# Minibinder design against a Vibrio histidine kinase

The target is a signal transduction histidine kinase from Vibrio, possibly a single domain of it.

Target sequence: MHDPIHDLDAAEWIDETIIQQVIHDTDISIMPMLLTSYIEESQIRLQHIEKAIQLTDHAALEFELHTLGSASLALGNRHLSRCAREMERHCQKQQWNEATALYPKLVRIAHWSLIASQERLELGFEV

The site is helical, with hydrophobic residues lying among acidic side chains and several arginines. The binder is an 83-residue helical miniprotein.

Starting binder sequence: NNYLEAYAEADDDDGGDNTEEGLTRKAYLVPADAFGHFLERAKKTNPKRAKELIEFIKKFLKKHPGYFKAGDKPYIAALKAAQ

This is the structural model for those sequences.
């Protein structure tokens, strides 16, 4: 099935230059645990974002979007980070309808981003 | 450095310092915030992972201490999480 959002720049689903910089600044042996933690954490944060929208909990929404935006950038999911930060900027301006209107796009981008992250984890770091 | 371009593109709460030094700071602050949140969840659900994250975060913060200023929110959160 074709999803037009999956046609975004392939190099930015998981940006290897960011991954290599994290390895350089840390230790390659920790990378599977970091990426596993990121994938698990992102799935939970997406659930929290949905709940915050349902409950009209604006403070929770802004917090979760900020945190997801930071974590996704740090692990090279640039498309996800870009979308989460766009939504966060709307929250900061108290443009709540504009932020929530982007949630379906966020979910689609997160789907492909986490698939790319899982594939990168399965590819491995030391072989 | 393509990774610095990613951080230049990112619009975050740390301010808009797009100098190489400012972008390099973001490249440490943004991951530090993420790692702190990974640790906080692991403390609740996976004690073995939490111990590994504490060791790792301490090493990460020590590697470039000049990039973490007093009052940096991500730096403070990561330090608290690593205790």
């Amino acid at each position: 099935m074709h999803d037009p959002i999956h046609d975004l720049d392939a190099a930015e689903w998981i940006d290897e230059t960011i991954i290599q910089q994290v390895i350089h600044d840390t230790d390659i042996s920790i990378m599977p645990m970091l990426l596993t933690s990121y994938i698990e954490e992102s799935q939970i944060r997406l659930q929290h974002i949905e709940k915050a929208i349902q409950l009209t909990d604006h403070a929770a929404l802004e917090f979760e979007l900020h945190t997801l935006g930071s974590a996704s950038l740090a692990l090279g999911n640039r498309h996800l980070s870009r979308c989460a930060r766009e939504m966060e900027r709307h929250c900061q301006k108290q443009q709540w309808n504009e932020a929530t209107a982007l949630y379906p796009k966020l979910v689609r981008i997160a789907h492909w981003s986490l698939i790319a992250s899982q594939e990168r984890l399965e590819l491995g770091f030391e072989v | 450095n393509n990774y610095l371009e990613a951080y230049a593109e990112a619009d975050d709460d740390d301010g808009g310092d797009n100098t190489e030094e400012g972008l390099t700071r973001k490249a440490y602050l943004v991951p530090a915030d993420a790692f702190g949140h990974f640790l906080e969840r692991a403390k609740k659900t996976n004690p073995k992972r939490a111990k590994e994250l504490i060791e790792f975060i301490k090493k990460f913060l020590k590697k470039h201490p000049g990039y973490f200023k007093a009052g940096d929110k991500p730096y403070i959160a990561a330090l608290k999480a690593a205790q």

All structures and binding effects here are predictions from modelled interfaces, not measurements. Substitutions are always in the binder, and each design is compared with the current lead, initially the starting sequence.

## 1. Y3S and A34W

Once Y3S and A34W are introduced, predicted binding becomes far weaker, with no reliable pose. In the lead, helix 1's Y3 rests against target T17, I18 and Q21, and helix 2's A34 meets target A71. Serine gives up aromatic surface, while tryptophan may overfill a close fit.

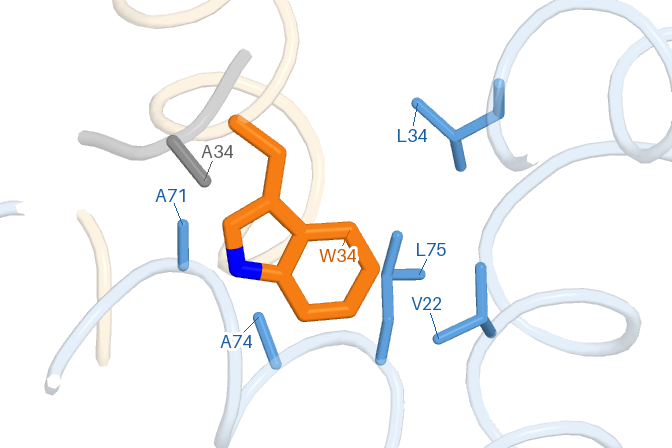
A34W near target L34, A71 and L75, with the old side chain gray, the new one orange and target residues blue. The close-ups each come from a single predicted structure, whose polar contacts are dashed; the text follows the consensus of the predictions, so the two can differ.

## 2. E52D and F56Y

Flag on E52D with F56Y: possible affinity loss. In helix 3, D52 packs against target M33, which E52 only grazes. F56 covers target T26, I30 and L34, but Y56 retains only I30. Although binder F60 picks up target D25, the greasy patch may tolerate the added hydroxyl poorly.

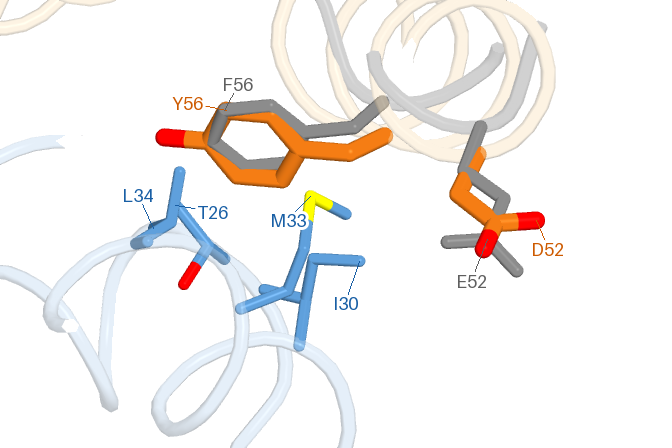
F56Y and E52D beside target T26, I30, M33 and L34.

## 3. D33T and H37P

It seems that D33T and H37P are very unfavorable to predicted binding, leaving the placement uncertain. The lead's D33 brushes target S70, and its H37 lies against target F63 and T67. Proline removes that ring and probably distorts helix 2.

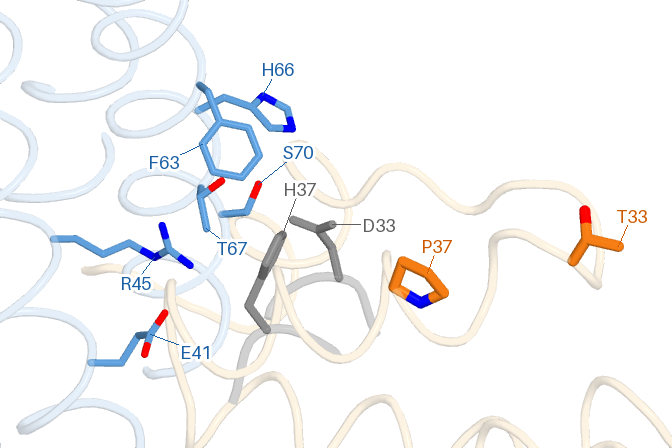
H37P and D33T overlaid on the earlier pose, near target F63, T67 and S70.

## 4. F35Y and R49S

With F35Y and R49S, the expected affinity falls sharply and no dependable pose emerges. Binder F35 normally contacts target L34, while helix 3's R49 lies along target M33 and forms a salt bridge with E40. Serine lacks the reach and charge for that job, and tyrosine brings polarity to a hydrophobic contact.

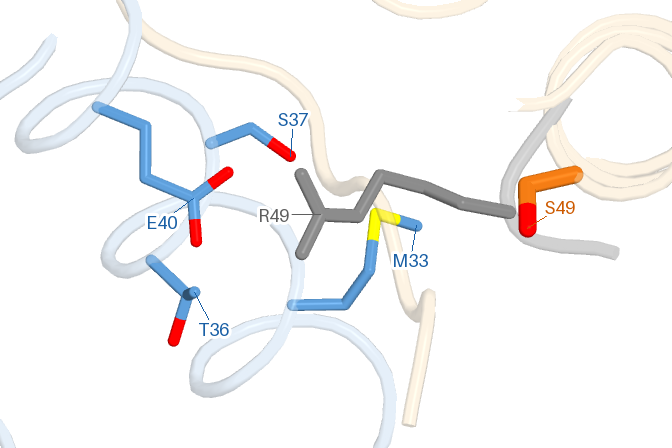
R49S overlaid on the earlier pose, near target M33 and E40.

## 5. F38Y and R49Q

Flag on F38Y with R49Q: possible large affinity loss, with docking unresolved. Helix 2's F38 nestles among target S37, Y38, E41 and L75, where a hydroxyl may not fit. Glutamine at binder position 49 is fairly long but cannot form a salt bridge with target E40.

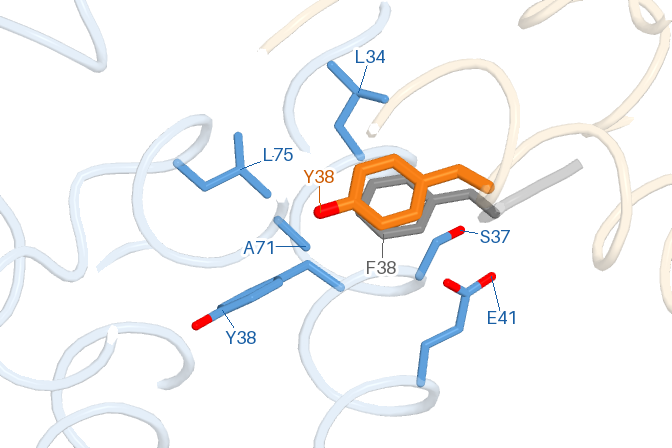
F38Y among target L34, S37, Y38, E41 and L75.

## 6. Y28E and R49N

Y28E and R49N appear strongly unfavorable to modelled binding, and no convincing complex forms. Helix 2's Y28 packs against and hydrogen-bonds to target D25, which would likely repel glutamate. Asparagine also removes the charge that pairs binder R49 with target E40.

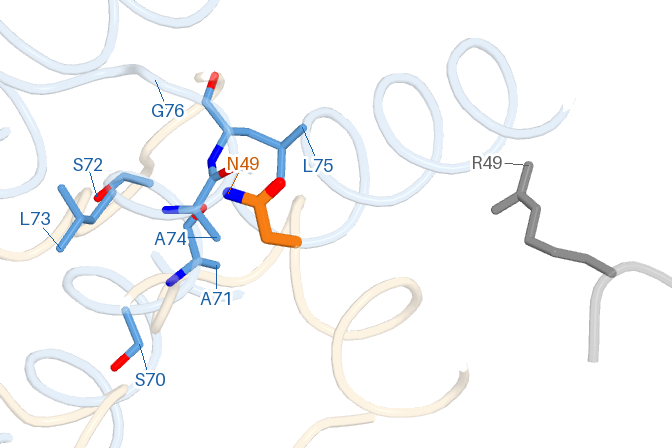
R49N overlaid on the earlier pose, with target S70 through G76 drawn.

## 7. D13R and H64K

Once D13R and H64K are in place, the binder is predicted to be much weaker, without a settled pose. Helix 1's D13 only skims target Q92, as loop residue H64 does target D25, so lost contacts explain little. Repulsion between the new arginine and target R85 and R89 is one possibility.

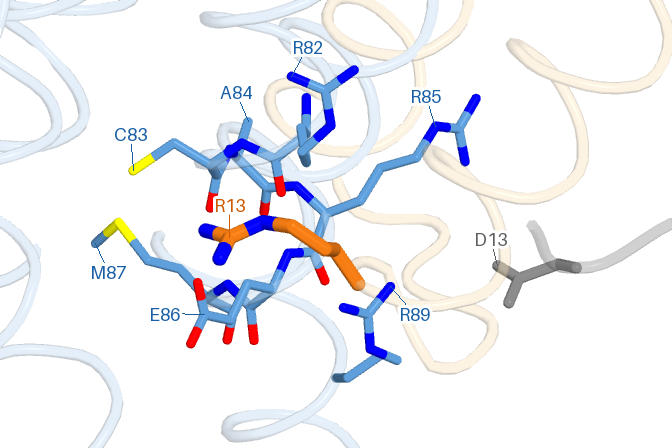
D13R overlaid on the earlier pose, near target R82, R85 and R89.

## 8. D12A and H37Q

Flag on D12A with H37Q: possible steep drop in affinity, with no trustworthy pose. Binder D12 has no stable target contact. Glutamine suits a helix but lacks the flat ring that H37 sets against target F63 and T67, suggesting that shape matters there.

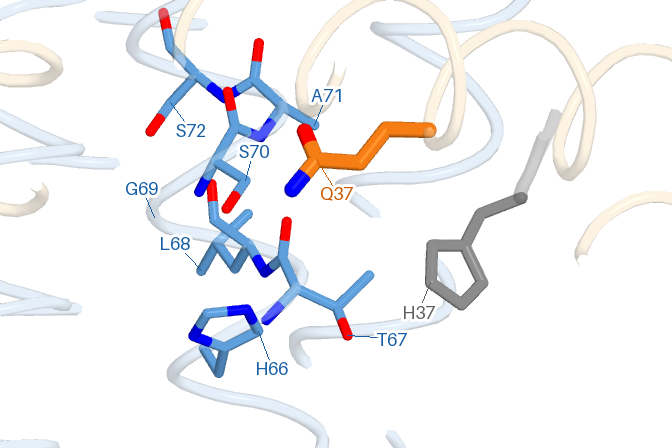
H37Q overlaid on the earlier pose, with target H66, T67 and S70 drawn.

## 9. D13E and A82L

It seems that D13E and A82L are favorable to predicted binding, and this design becomes the current lead. Binder position 13 trades a glancing contact with target Q92 for one with H66, while position 82, in helix 4, has no steady target contact before or after. Binder K63 gains a hydrogen bond to the backbone of target D25. These small shifts do not clearly explain the gain, though both new residues generally suit helices.

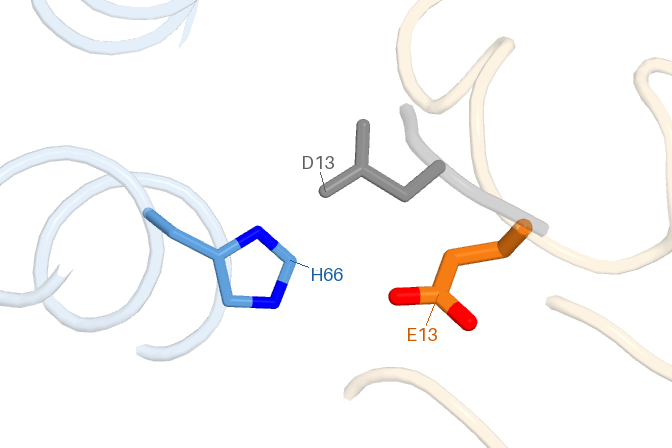
D13E with target H66, the old binder overlaid on the new pose.

## 10. A6Q and D33T

Adding A6Q and D33T makes the binder far weaker in the prediction, its position undefined. Helix 1's A6 fits against target I18 and R78, where glutamine may be too large. In the current lead D33 hydrogen-bonds to target S70, a bond that short, branched threonine may not sustain.

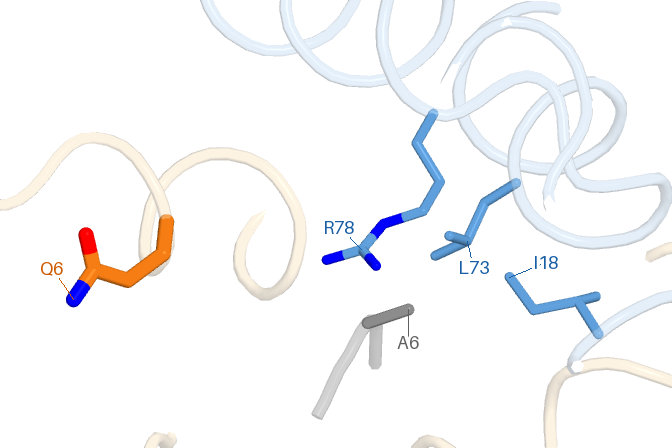
A6Q overlaid on the earlier pose, near target I18, L73 and R78.

## 11. A34D and R49K

Flag on A34D with R49K: possible major affinity loss, and no credible docking. Aspartate puts a charge where binder A34 meets target A71, probably a costly burial. Lysine keeps R49's charge but may reproduce its contacts with target M33 and E40 poorly. Either substitution could be responsible.

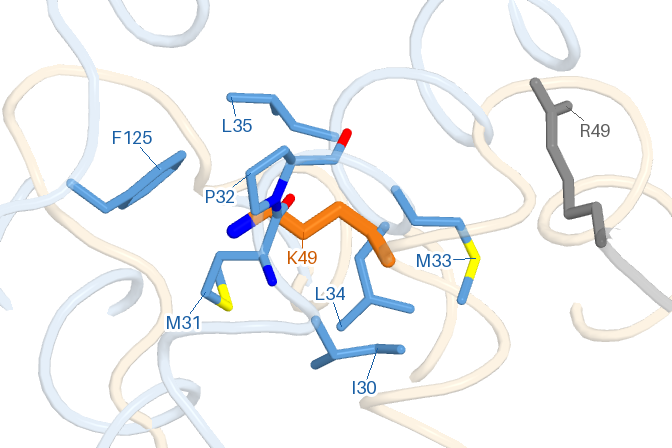
R49K overlaid on the earlier pose, with target I30, M33 and L34 drawn.

## 12. D33E and F56L

D33E and F56L look favorable to computed binding, so both join D13E and A82L in the current lead. The longer E33 keeps the hydrogen bond to target S70 and adds one to H66. L56 preserves the packing against target T26, I30 and L34, which suggests that this patch needs hydrophobicity more than a ring.

Binder V30, F38 and F60 also gain contacts with target A74, L34 and D25, respectively, while binder K63 loses its bond to the D25 backbone. Neither substitution can be credited alone.

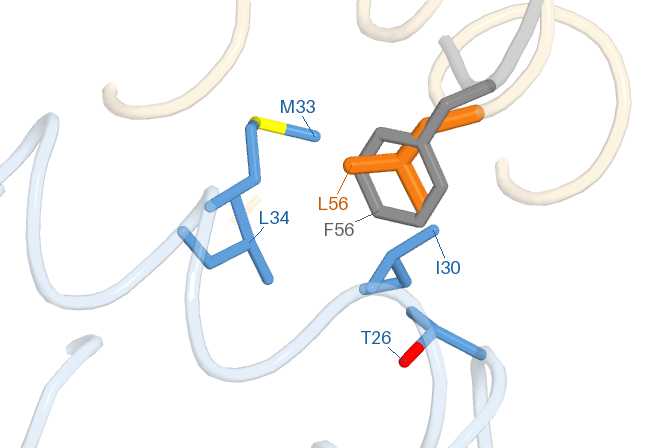
F56L against target T26, I30, M33 and L34.

## 13. H64F and G66K

Once H64F and G66K are introduced, the binder is predicted to be neither tighter nor weaker, and the lead stands. Neither loop position steadily contacts the target beforehand, and K66 still does not. F64 reaches target D25, but binder F60 loses that contact and binder K63 loses its hydrogen bond to the target H24 backbone. The gain and losses may cancel.

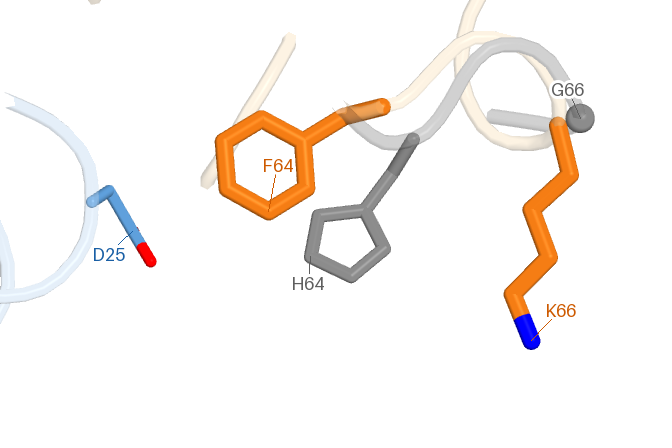
H64F and G66K with target D25.

## 14. Y28K and E55K

Flag on Y28K with E55K: possible severe affinity loss, with the pose in doubt. Lysine could in principle pair with target D25, but it sacrifices the ring and hydroxyl that binder Y28 uses there. Helix 3's E55 has no lasting target contact, so any effect of reversing its charge may be indirect.

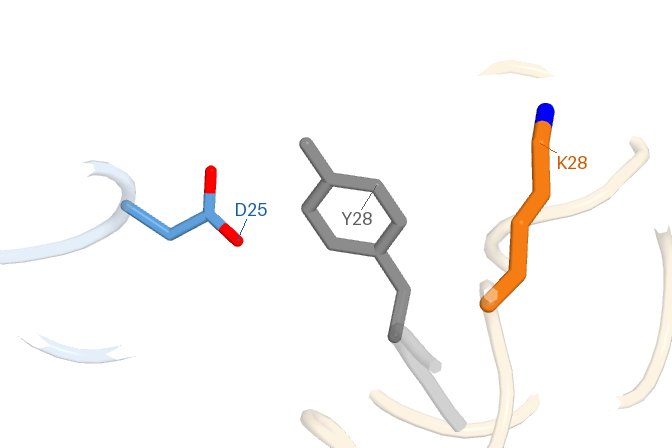
Y28K overlaid on the earlier pose, beside target D25.

## 15. H37N and E52K

It seems that H37N and E52K are highly unfavorable to expected binding, yielding no firm pose. Asparagine offers less surface than binder H37 to target F63 and T67. E52 hardly meets target M33, but reversing its charge near binder R49 could disturb helix 3.

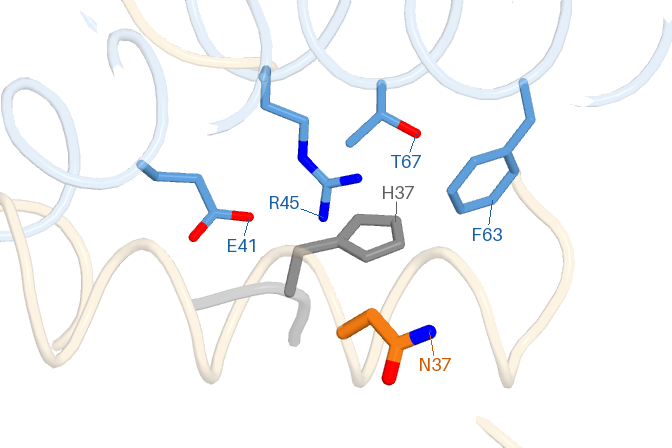
H37N overlaid on the earlier pose, near target F63 and T67.

## 16. Y28K and E52K

With Y28K and E52K together, modelled binding becomes much weaker and the docking is unreliable. Tyrosine's fit against target D25 is again given up, along with the acid near target M33. Each substitution has already fared badly with another partner, so this pairing cannot separate them.

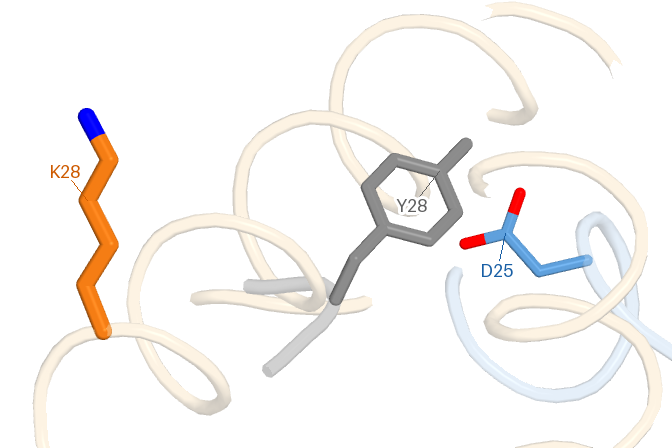
Y28K overlaid on the earlier pose, with target D25 drawn.

## 17. E9Q and F60R

Flag on E9Q with F60R: possible large affinity loss, with no well-defined complex. Helix 1's E9 forms salt bridges with target R78 and R82, which neutral glutamine cannot do. Helix 3's F60 rests on target D25 and T26, and flexible arginine may replace that packing poorly despite its complementary charge.

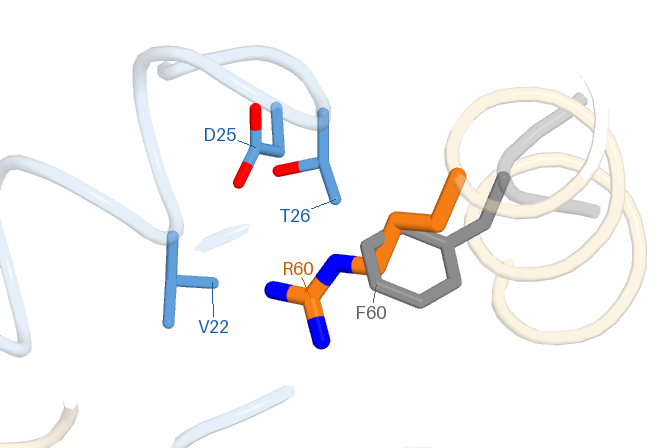
F60R overlaid on the earlier pose, near target V22, D25 and T26.

## 18. F35Q and R41L

F35Q and R41L appear very unfavorable to predicted binding, leaving no clear pose. Glutamine makes binder F35's contact with target T26 and L34 polar. Helix 2's R41 packs against target E41 and I44 and forms a salt bridge with E41. Leucine would ease repulsion from target R45 but forfeits that bridge.

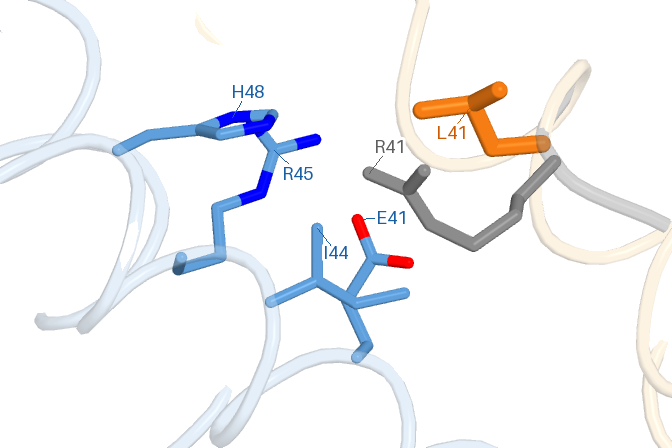
R41L overlaid on the earlier pose, near target E41, I44 and R45.

## The resulting binder

The best overall is design 12, carrying D13E, D33E, F56L and A82L. It is predicted to bind far better than the start, with a confidently modelled interface. In this model, binder E13 forms salt bridges with target R85 and R89, and binder D14 with R85.

Final binder sequence: NNYLEAYAEADDEDGGDNTEEGLTRKAYLVPAEAFGHFLERAKKTNPKRAKELIELIKKFLKKHPGYFKAGDKPYIAALKALQ

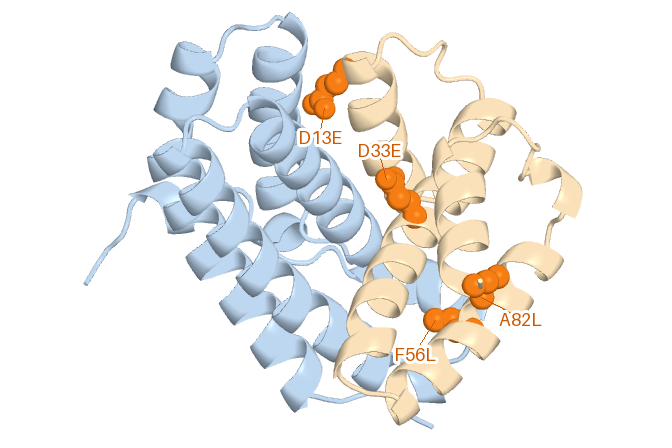
The whole final complex, with the target pale blue, the binder pale orange and side chains that differ from the start as orange spheres.

## What this target wants

The predictions favor a hydrophobic center, with binder F35, F38, L53, L56 and F60 covering target T26, I30, M33, L34 and L75. They favor small side chains at binder positions 6 and 34, and rings at 3, 28 and 37, facing target I18, D25 and F63, respectively.

Around that center, the favored pattern is acids at binder positions 9, 13 and 14 opposite the target's arginines, glutamate at 33 reaching target H66 and S70, and arginines at 41 and 49 opposite target E41 and E40.

Because substitutions come in pairs, the cautions for single positions are inferences. The predictions argue against adding hydroxyls or other polar groups to the hydrophobic center, enlarging binder A6 or A34, replacing Y28, H37 or R49, and bringing positive charge toward the target's arginine cluster.